Scientist: This site on a YybH family protein from Hyphomicrobium mixes aromatic and aliphatic side chains with polar loops. How does a nanobody cover the greasy parts without leaving polar groups short of partners?

The target sequence is: MADFQDFAAQWDRLFNAGDLSKLETLYASGASVIPAGGAPAKGPSEIGKFFAGVRSNGLTRHEIAVKSLAERGDTVVATGTWALSGANSAGEAQAFGGNWVNVLGREGDAWKILLHTWN

The starting nanobody is: QVQLVESGGGLVQAGGSLRLSCAASGSTSSIDGVGWYRQAPGKERELVAAILPRFGMRYYADSVKGRFTISRDNAKNTVYLQMNSLKPEDTAVYYCAASDKRRGVTYWGQGTQVTVSS

Co-folded model of the target and the binder:
Amino acid sequence: MADFQDFAAQWDRLFNAGDLSKLETLYASGASVIPAGGAPAKGPSEIGKFFAGVRSNGLTRHEIAVKSLAERGDTVVATGTWALSGANSAGEAQAFGGNWVNVLGREGDAWKILLHTWN
Amino acid sequence: QVQLVESGGGLVQAGGSLRLSCAASGSTSSIDGVGWYRQAPGKERELVAAILPRFGMRYYADSVKGRFTISRDNAKNTVYLQMNSLKPEDTAVYYCAASDKRRGVTYWGQGTQVTVSS
Repeated sequence: MADFQDFAAQWDRLFNAGDLSKLETLYASGASVIPAGGAPAKGPSEIGKFFAGVRSNGLTRHEIAVKSLAERGDTVVATGTWALSGANSAGEAQAFGGNWVNVLGREGDAWKILLHTWN
Repeated sequence: QVQLVESGGGLVQAGGSLRLSCAASGSTSSIDGVGWYRQAPGKERELVAAILPRFGMRYYADSVKGRFTISRDNAKNTVYLQMNSLKPEDTAVYYCAASDKRRGVTYWGQGTQVTVSS
């Protein structure tokens, strides 16, 4: 739990700073991000572009909370809540939120996200 | 130059359902989000639900969570608000609004009346 909380905090820090090239490195080479009702982004490069698009729409303040962590063999399933806020293109404040799921594996000492989705 | 036309409002008894539609036409390629707002007599307009379809993000006001569902039909350039378990306090004029990040504007429809009788 504590080890993964550091990982989650890192994800937030990188997204919030706009360091998307480093954010991409948290994802495995075969990873998928699946937005609810939208097209999947596959692989770190597409995933980075996806989150760049989110930020370019003014949504730049992200906060996640880890709620559960479960081991399944050599993978980990993590769930939690997310909040994302900022101003839309007309300057109006907007806030979004939901539940996320990550499926993770390790590469040496590092966690890598294999699958990331939310509602 | 985006035009929004709401439809689907009407009179319904408490506990009933309505589905509102917001059809967008014109130069819609830069629309990045759509929201439903409502305004009851004597009250401020409030955001009820919103969708950012590209990013899989939906918002609901606490007062409508579990009862209202926002969705989008990409082929028809139409956003829907399914309103279930309607209550008299849901009575309002409902407005569709579309955000255009590139142009820095928000387009508004003319509104559709929803009246929920007890």

Colleague: The structures and binding changes here all come from computation, with nothing measured. Numbering is sequential along each chain, without an antibody scheme. At the start, the binder's CDR2 supplies the hydrophobic contacts: F55 meets a target helix, M57 lies against target V54, W82, L84 and F96, and L52 and Y59 also rest on F96. Each trial is compared with the incumbent, the best design so far.

Scientist: What does T106I in CDR3 do?

Colleague: It ranks about the same and is not kept. Threonine has no steady target contact, while isoleucine reaches target A90. That small nonpolar contact brings no evident benefit here.

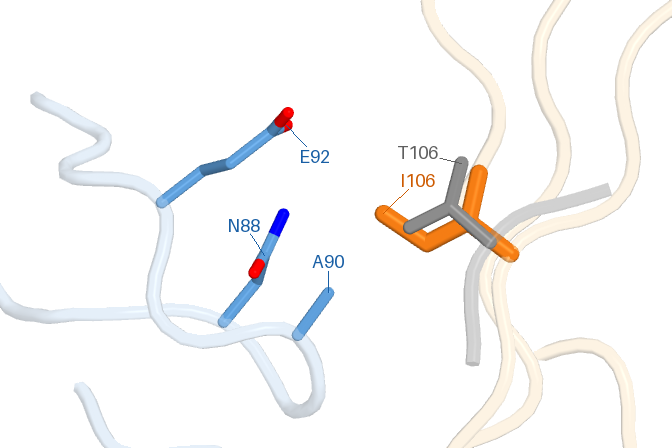
T106I beside target N88, A90 and E92, with the old side chain gray, the new one orange and target residues blue. Dashes in these pictures mark polar contacts in a single prediction; the text counts only contacts that most of the models share.

Scientist: And V105H, next door?

Colleague: Predicted binding is essentially unchanged, so valine stays. It has no consistent partner on the target, and histidine only grazes target S89, probably too lightly to matter.

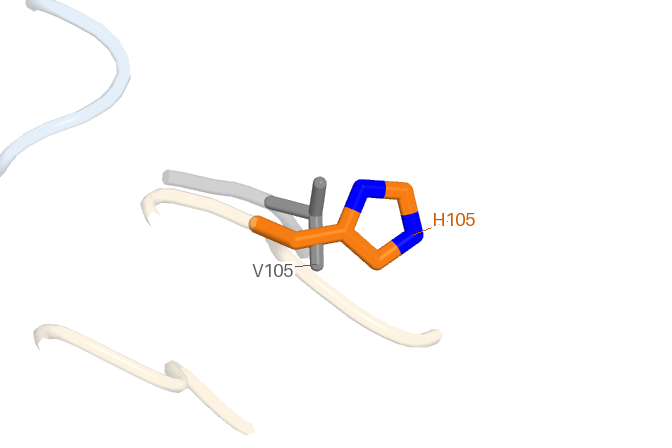
V105H, with no target residue close enough to be drawn.

Scientist: What about S99D, also in CDR3?

Colleague: That ranks higher and becomes the incumbent. Serine only brushes target S89. Aspartate sits against N88 and S89 and hydrogen-bonds to both the backbone and side chain of S89, so its carboxylate plausibly anchors this polar loop. Elsewhere, binder D32 gains a hydrogen bond to target N57, R45 a salt bridge to target E92, and A50 contact with target F96. Binder F55 loses contact with N57, and K101 loses its hydrogen bond to the target S56 backbone.

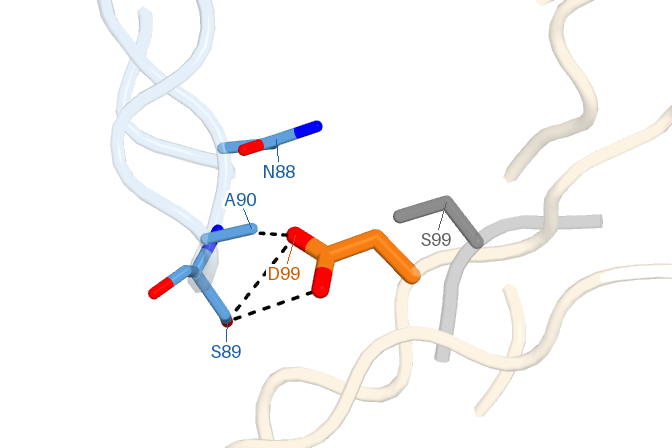
S99D with target N88, S89 and A90.

Scientist: How does G104N fare in the same loop?

Colleague: The ranking hardly moves, and glycine remains. Either residue just skims target S89, so the added amide finds no steady partner. Framework Y37 of the binder also loses a hydrogen bond to target E92.

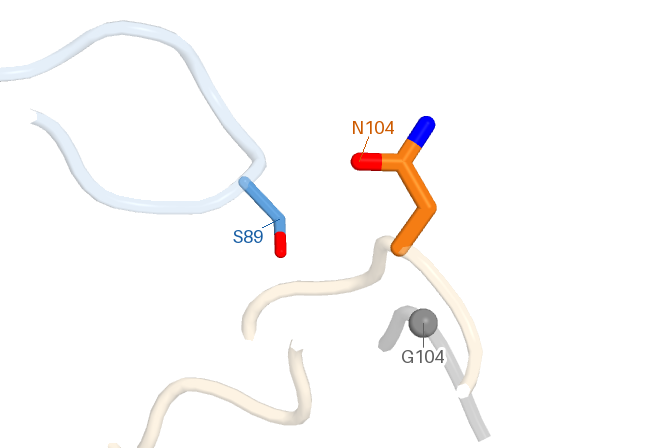
G104N with target S89.

Scientist: Over in CDR2, what happens with Y59V?

Colleague: Predicted binding is far weaker, and the edit is dropped. Tyrosine lies against target A95 and F96, whereas the valine variant cannot be placed reliably. A short side chain that branches beside the backbone may fit poorly here, though there are no trustworthy new contacts to check.

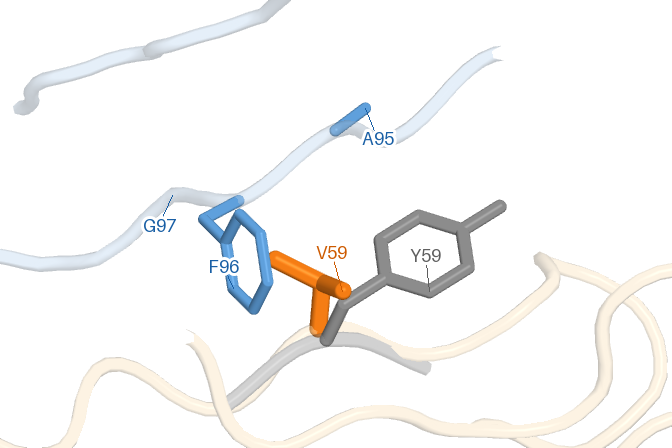
Y59V laid onto the earlier pose, with target A95, F96 and G97.

Scientist: And F55L, in that loop too?

Colleague: It ranks far lower, so phenylalanine stays. The ring rests on target F50, G53 and V54, while its backbone hydrogen-bonds to target W118. With leucine, no dependable pose emerges. Leucine is hydrophobic too, but presumably cannot replace a broad, flat face against this helix.

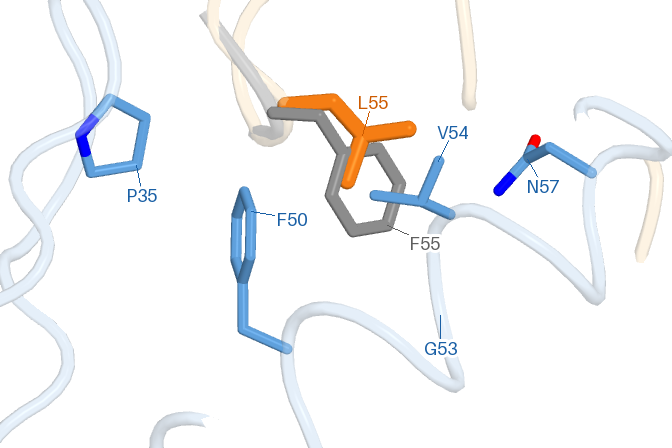
F55L with target P35, F50, G53, V54 and N57.

Scientist: Suppose R58I in CDR2 comes together with T106I?

Colleague: The pair ranks higher, and both edits are carried forward. Binder R58 has only glancing contact with target A36, F96 and G97, and isoleucine there merely brushes F96. At binder position 106, light contact with the target loop becomes firmer packing on S89 and A90. Meanwhile, binder Y59 loses target A95 and D99 loses target N88. Better loop packing or removal of a poorly engaged charge could help, but this trial cannot separate them.

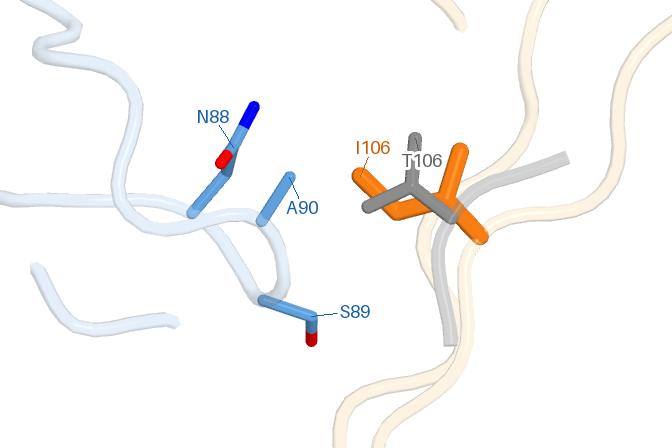
T106I with target N88, S89 and A90.

Scientist: What comes of K101Q in CDR3?

Colleague: There is no appreciable change in rank, and lysine is retained. It lies along target S56, N57 and S89. Glutamine concentrates on N57 and hydrogen-bonds to its backbone, while binder D99 regains target N88. This looks like an even exchange, with no clear need for the positive charge.

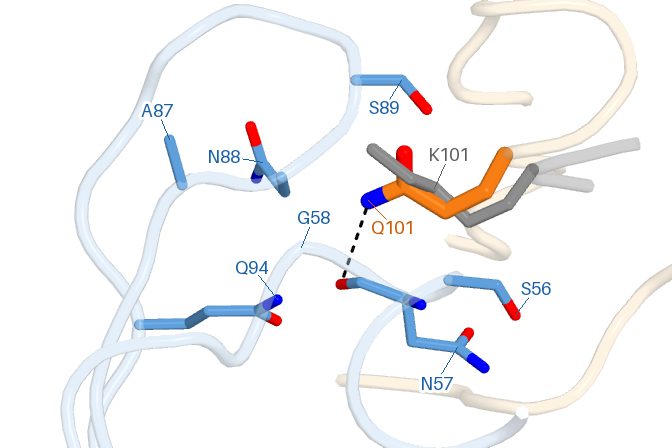
K101Q with target S56, N57, G58, A87, N88, S89 and Q94.

Scientist: How does G104N do on this incumbent?

Colleague: It ranks level again and is set aside. Asparagine, like glycine, stays at the fringe of target S89, and binder K101 loses contact with target S56.

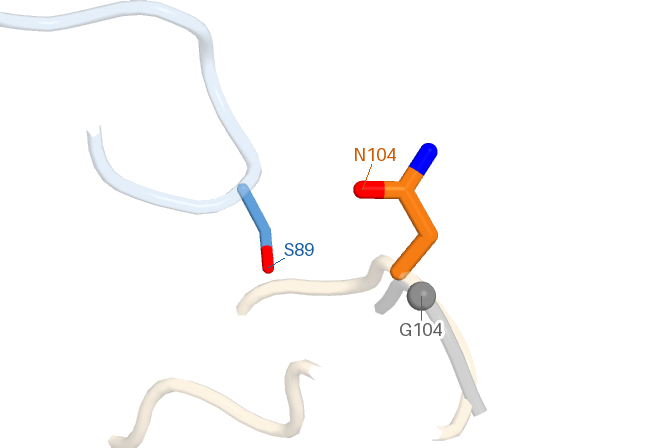
G104N beside target S89.

Scientist: What about Y59L in CDR2?

Colleague: Predicted binding is stronger, making this the incumbent. Leucine keeps tyrosine's contact with target F96, so that contact needs no aromatic ring. It is longer than valine and branches farther out, which may suit the space. Binder M57 now reaches the target's own L59 and D99 regains target N88, although Y37 loses its hydrogen bond to target E92 and K101 loses target S56. The gain may come partly from neighbors settling differently.

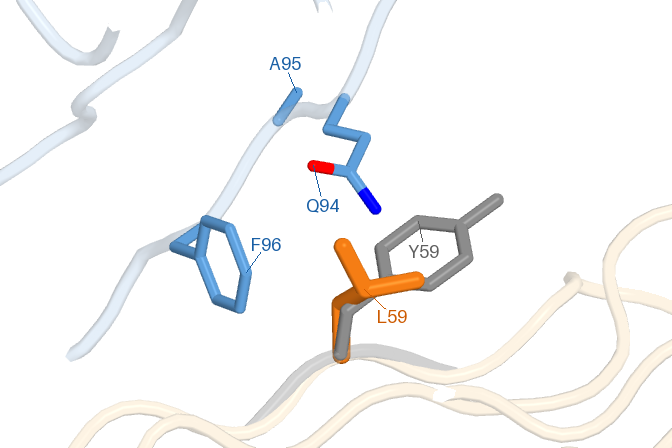
Y59L with target Q94, A95 and F96.

Scientist: And M57F, nearby?

Colleague: This variant ranks higher and takes over. Methionine contacts target L59, W82, L84 and F96. Phenylalanine keeps them all and adds V54 and W118. A rigid aromatic ring probably fills this hydrophobic pocket more completely than a slim, flexible chain.

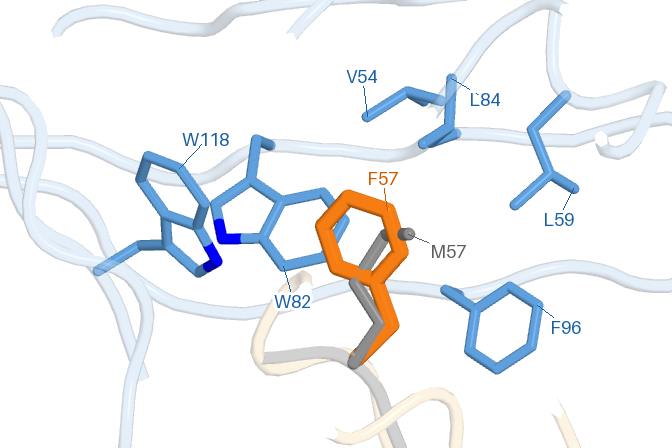
M57F with target V54, L59, W82, L84, F96 and W118.

Scientist: What happens when L52V and L59G are combined in CDR2?

Colleague: Together they rank lower, and neither is kept. Binder L52 touches target N57 and F96, but valine retains only F96. Glycine at binder position 59 reduces packing on F96 to a graze of A95 and F96. Binder D99 and K101 also lose packing on the target loop around S89, despite new hydrogen bonds from Y37 to target N88 and E92. Thinner hydrophobic cover is a plausible cause, but neither edit can be singled out. Since this variant still has a pose, small size alone seems not to explain Y59V.

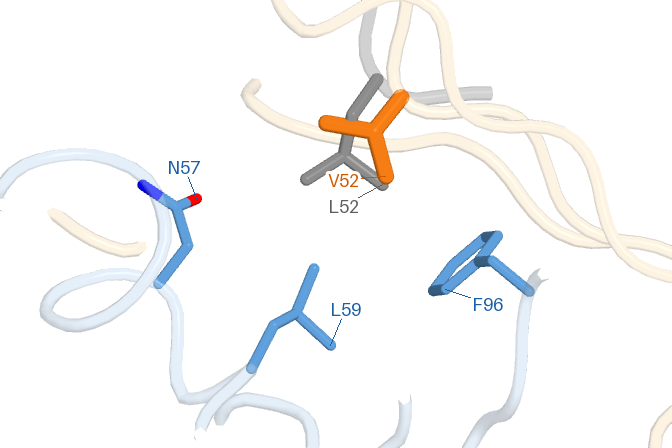
L52V with target N57, L59 and F96.

Scientist: And L52T by itself?

Colleague: Predicted binding weakens, so leucine stays. Threonine keeps target F96 but loses N57. Binder D32 loses its hydrogen bond to N57, A50 loses F96, and K101 loses target S89. Binder F55 picks up N57 and Y37 bonds to target N88 and E92, evidently without compensating. Both shorter replacements miss N57, suggesting that leucine's reach matters.

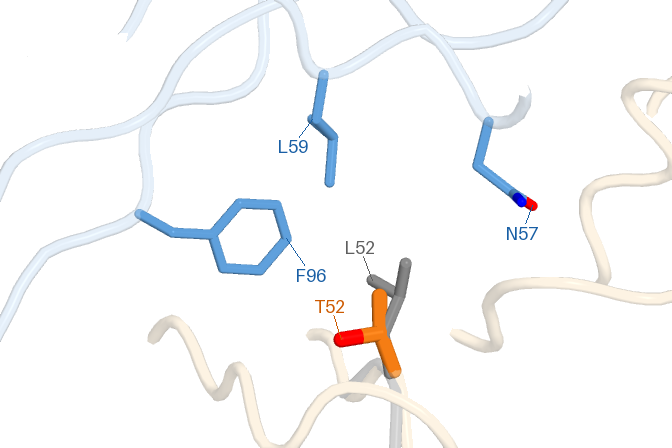
L52T with target N57, L59 and F96.

Scientist: Where does F57R in CDR2 land?

Colleague: It ranks much lower and is discarded. Phenylalanine sits among target V54, L59, W82, L84, F96 and W118, while the arginine variant has no credible placement. Burying a charge there would probably cost hydration with no acidic partner to repay it.

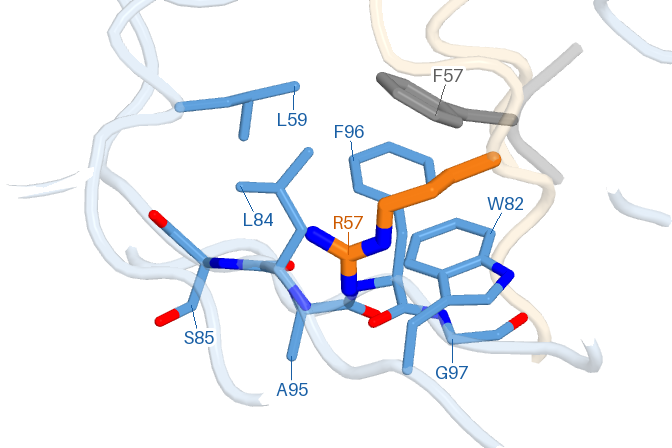
F57R laid onto the earlier pose, with target L59, W82, L84, S85, A95, F96 and G97.

Scientist: What does reverting with I106T in CDR3 do?

Colleague: The reversion ranks lower, so isoleucine remains. Its packing on target N88, S89 and A90 fades to slight contact with S89 and A90. Binder A50 loses target F96 and G56 loses a backbone hydrogen bond to target W118, though Y37 gains target E92 and L59 gains target Q94. This isolates a benefit of isoleucine in the present design. It made no difference at the start, so its value seems to depend on the other edits.

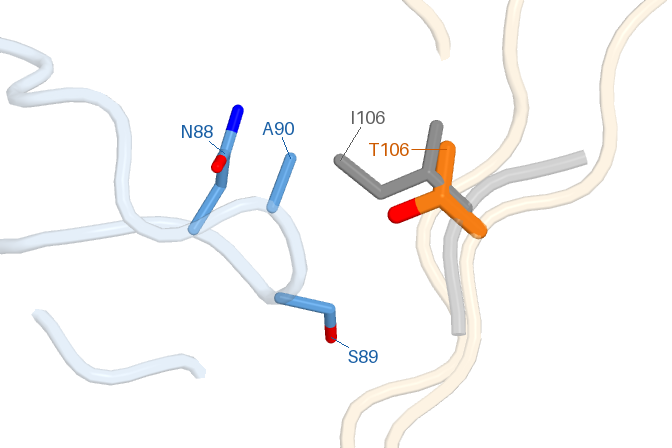
I106T with target N88, S89 and A90.

Scientist: How about F55V in CDR2?

Colleague: Predicted binding falls sharply, and phenylalanine is kept. Its ring covers target F50, G53 and V54 and its backbone bonds to target W118, but valine yields no reliable pose. As with leucine, a smaller aliphatic group appears unable to stand in for the ring.

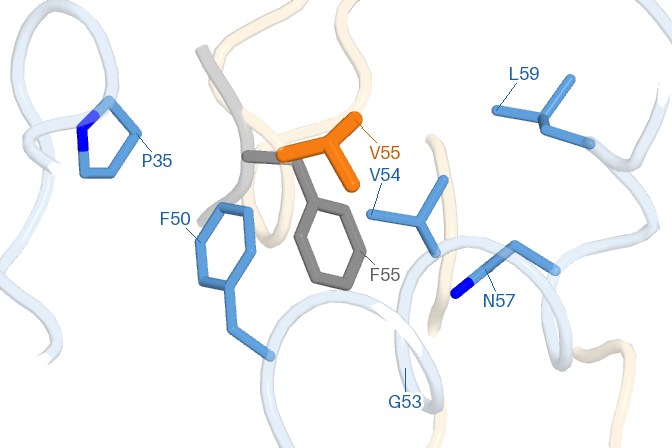
F55V laid onto the earlier pose, with target P35, F50, G53, V54, N57 and L59.

Scientist: In CDR1, what does G33R do?

Colleague: It ranks higher and becomes the incumbent. Glycine makes no steady target contact. Arginine lies against target N88 and hydrogen-bonds to Q94 and the N57 backbone, its length and donor groups apparently suiting this polar gap. In the framework, binder Y37 gains hydrogen bonds to target E92 and Q94, and L47 meets Q94. In exchange, binder D99 loses N88, and K101 loses N57 and a hydrogen bond to the target A87 backbone.

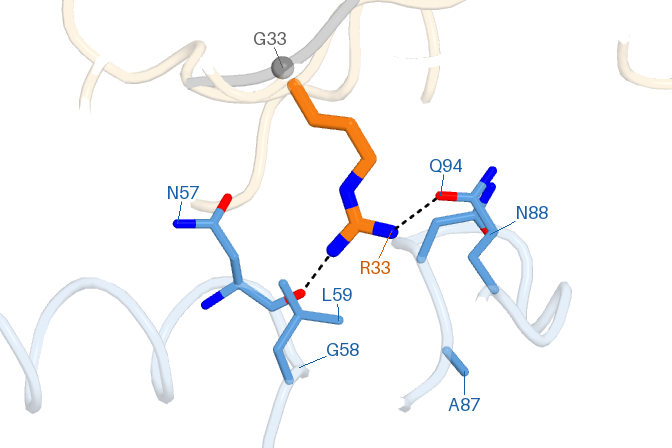
G33R with target N57, G58, L59, A87, N88 and Q94.

Scientist: And G56H in CDR2?

Colleague: The design ranks far lower, so glycine stays. It sits in light contact with target P35, A36 and W118, and histidine leaves the pose undetermined. The ring may be too bulky, or the loop may need a backbone shape that glycine adopts easily. The contacts cannot distinguish these.

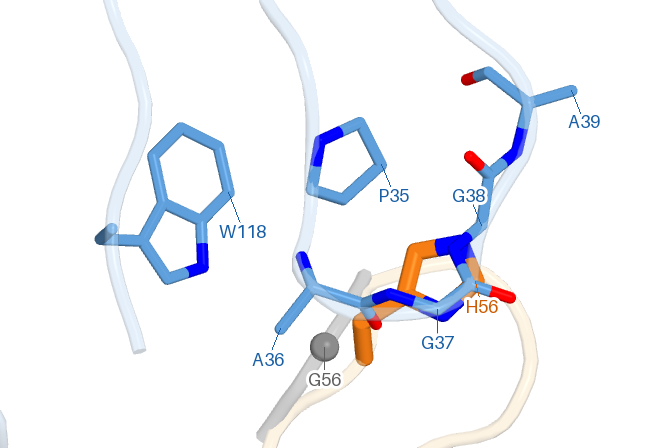
G56H laid onto the earlier pose, with target P35, A36, G37, G38, A39 and W118.

Scientist: Which design is best overall?

Colleague: The one carrying G33R, M57F, R58I, Y59L, S99D and T106I. It ranks far higher than the start, and its interface is predicted with confidence.

Its sequence is: QVQLVESGGGLVQAGGSLRLSCAASGSTSSIDRVGWYRQAPGKERELVAAILPRFGFILYADSVKGRFTISRDNAKNTVYLQMNSLKPEDTAVYYCAADDKRRGVIYWGQGTQVTVSS

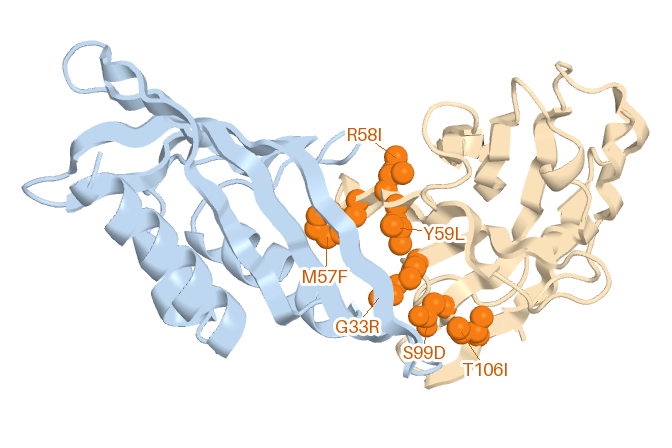
The final complex, with the target pale blue, the binder pale orange and side chains that differ from the start as orange spheres.

Scientist: So what does this target want from a binder?

Colleague: The predictions favor a hydrophobic CDR2 with polar contacts around it. Binder F55 lays an aromatic ring on the target helix at F50, G53 and V54, and F57 fills the pocket lined by target W82, L84, F96 and W118. Leucines at binder positions 52 and 59 cover target F96.

Around that core, they favor a long hydrogen-bond donor, binder R33, between target N57 and Q94, an acceptor, D99, at target S89, and a nonpolar I106 against target A90. Binder D32 and Y37 add hydrogen bonds. The edits tried at binder positions 101, 104 and 105 make little difference, and I58 has no separately demonstrated benefit.

The changes to avoid, by these predictions, are smaller aliphatic residues at binder position 55, a positive charge at 57, histidine in place of G56, valine at 59, and shortening L52 or I106 to threonine.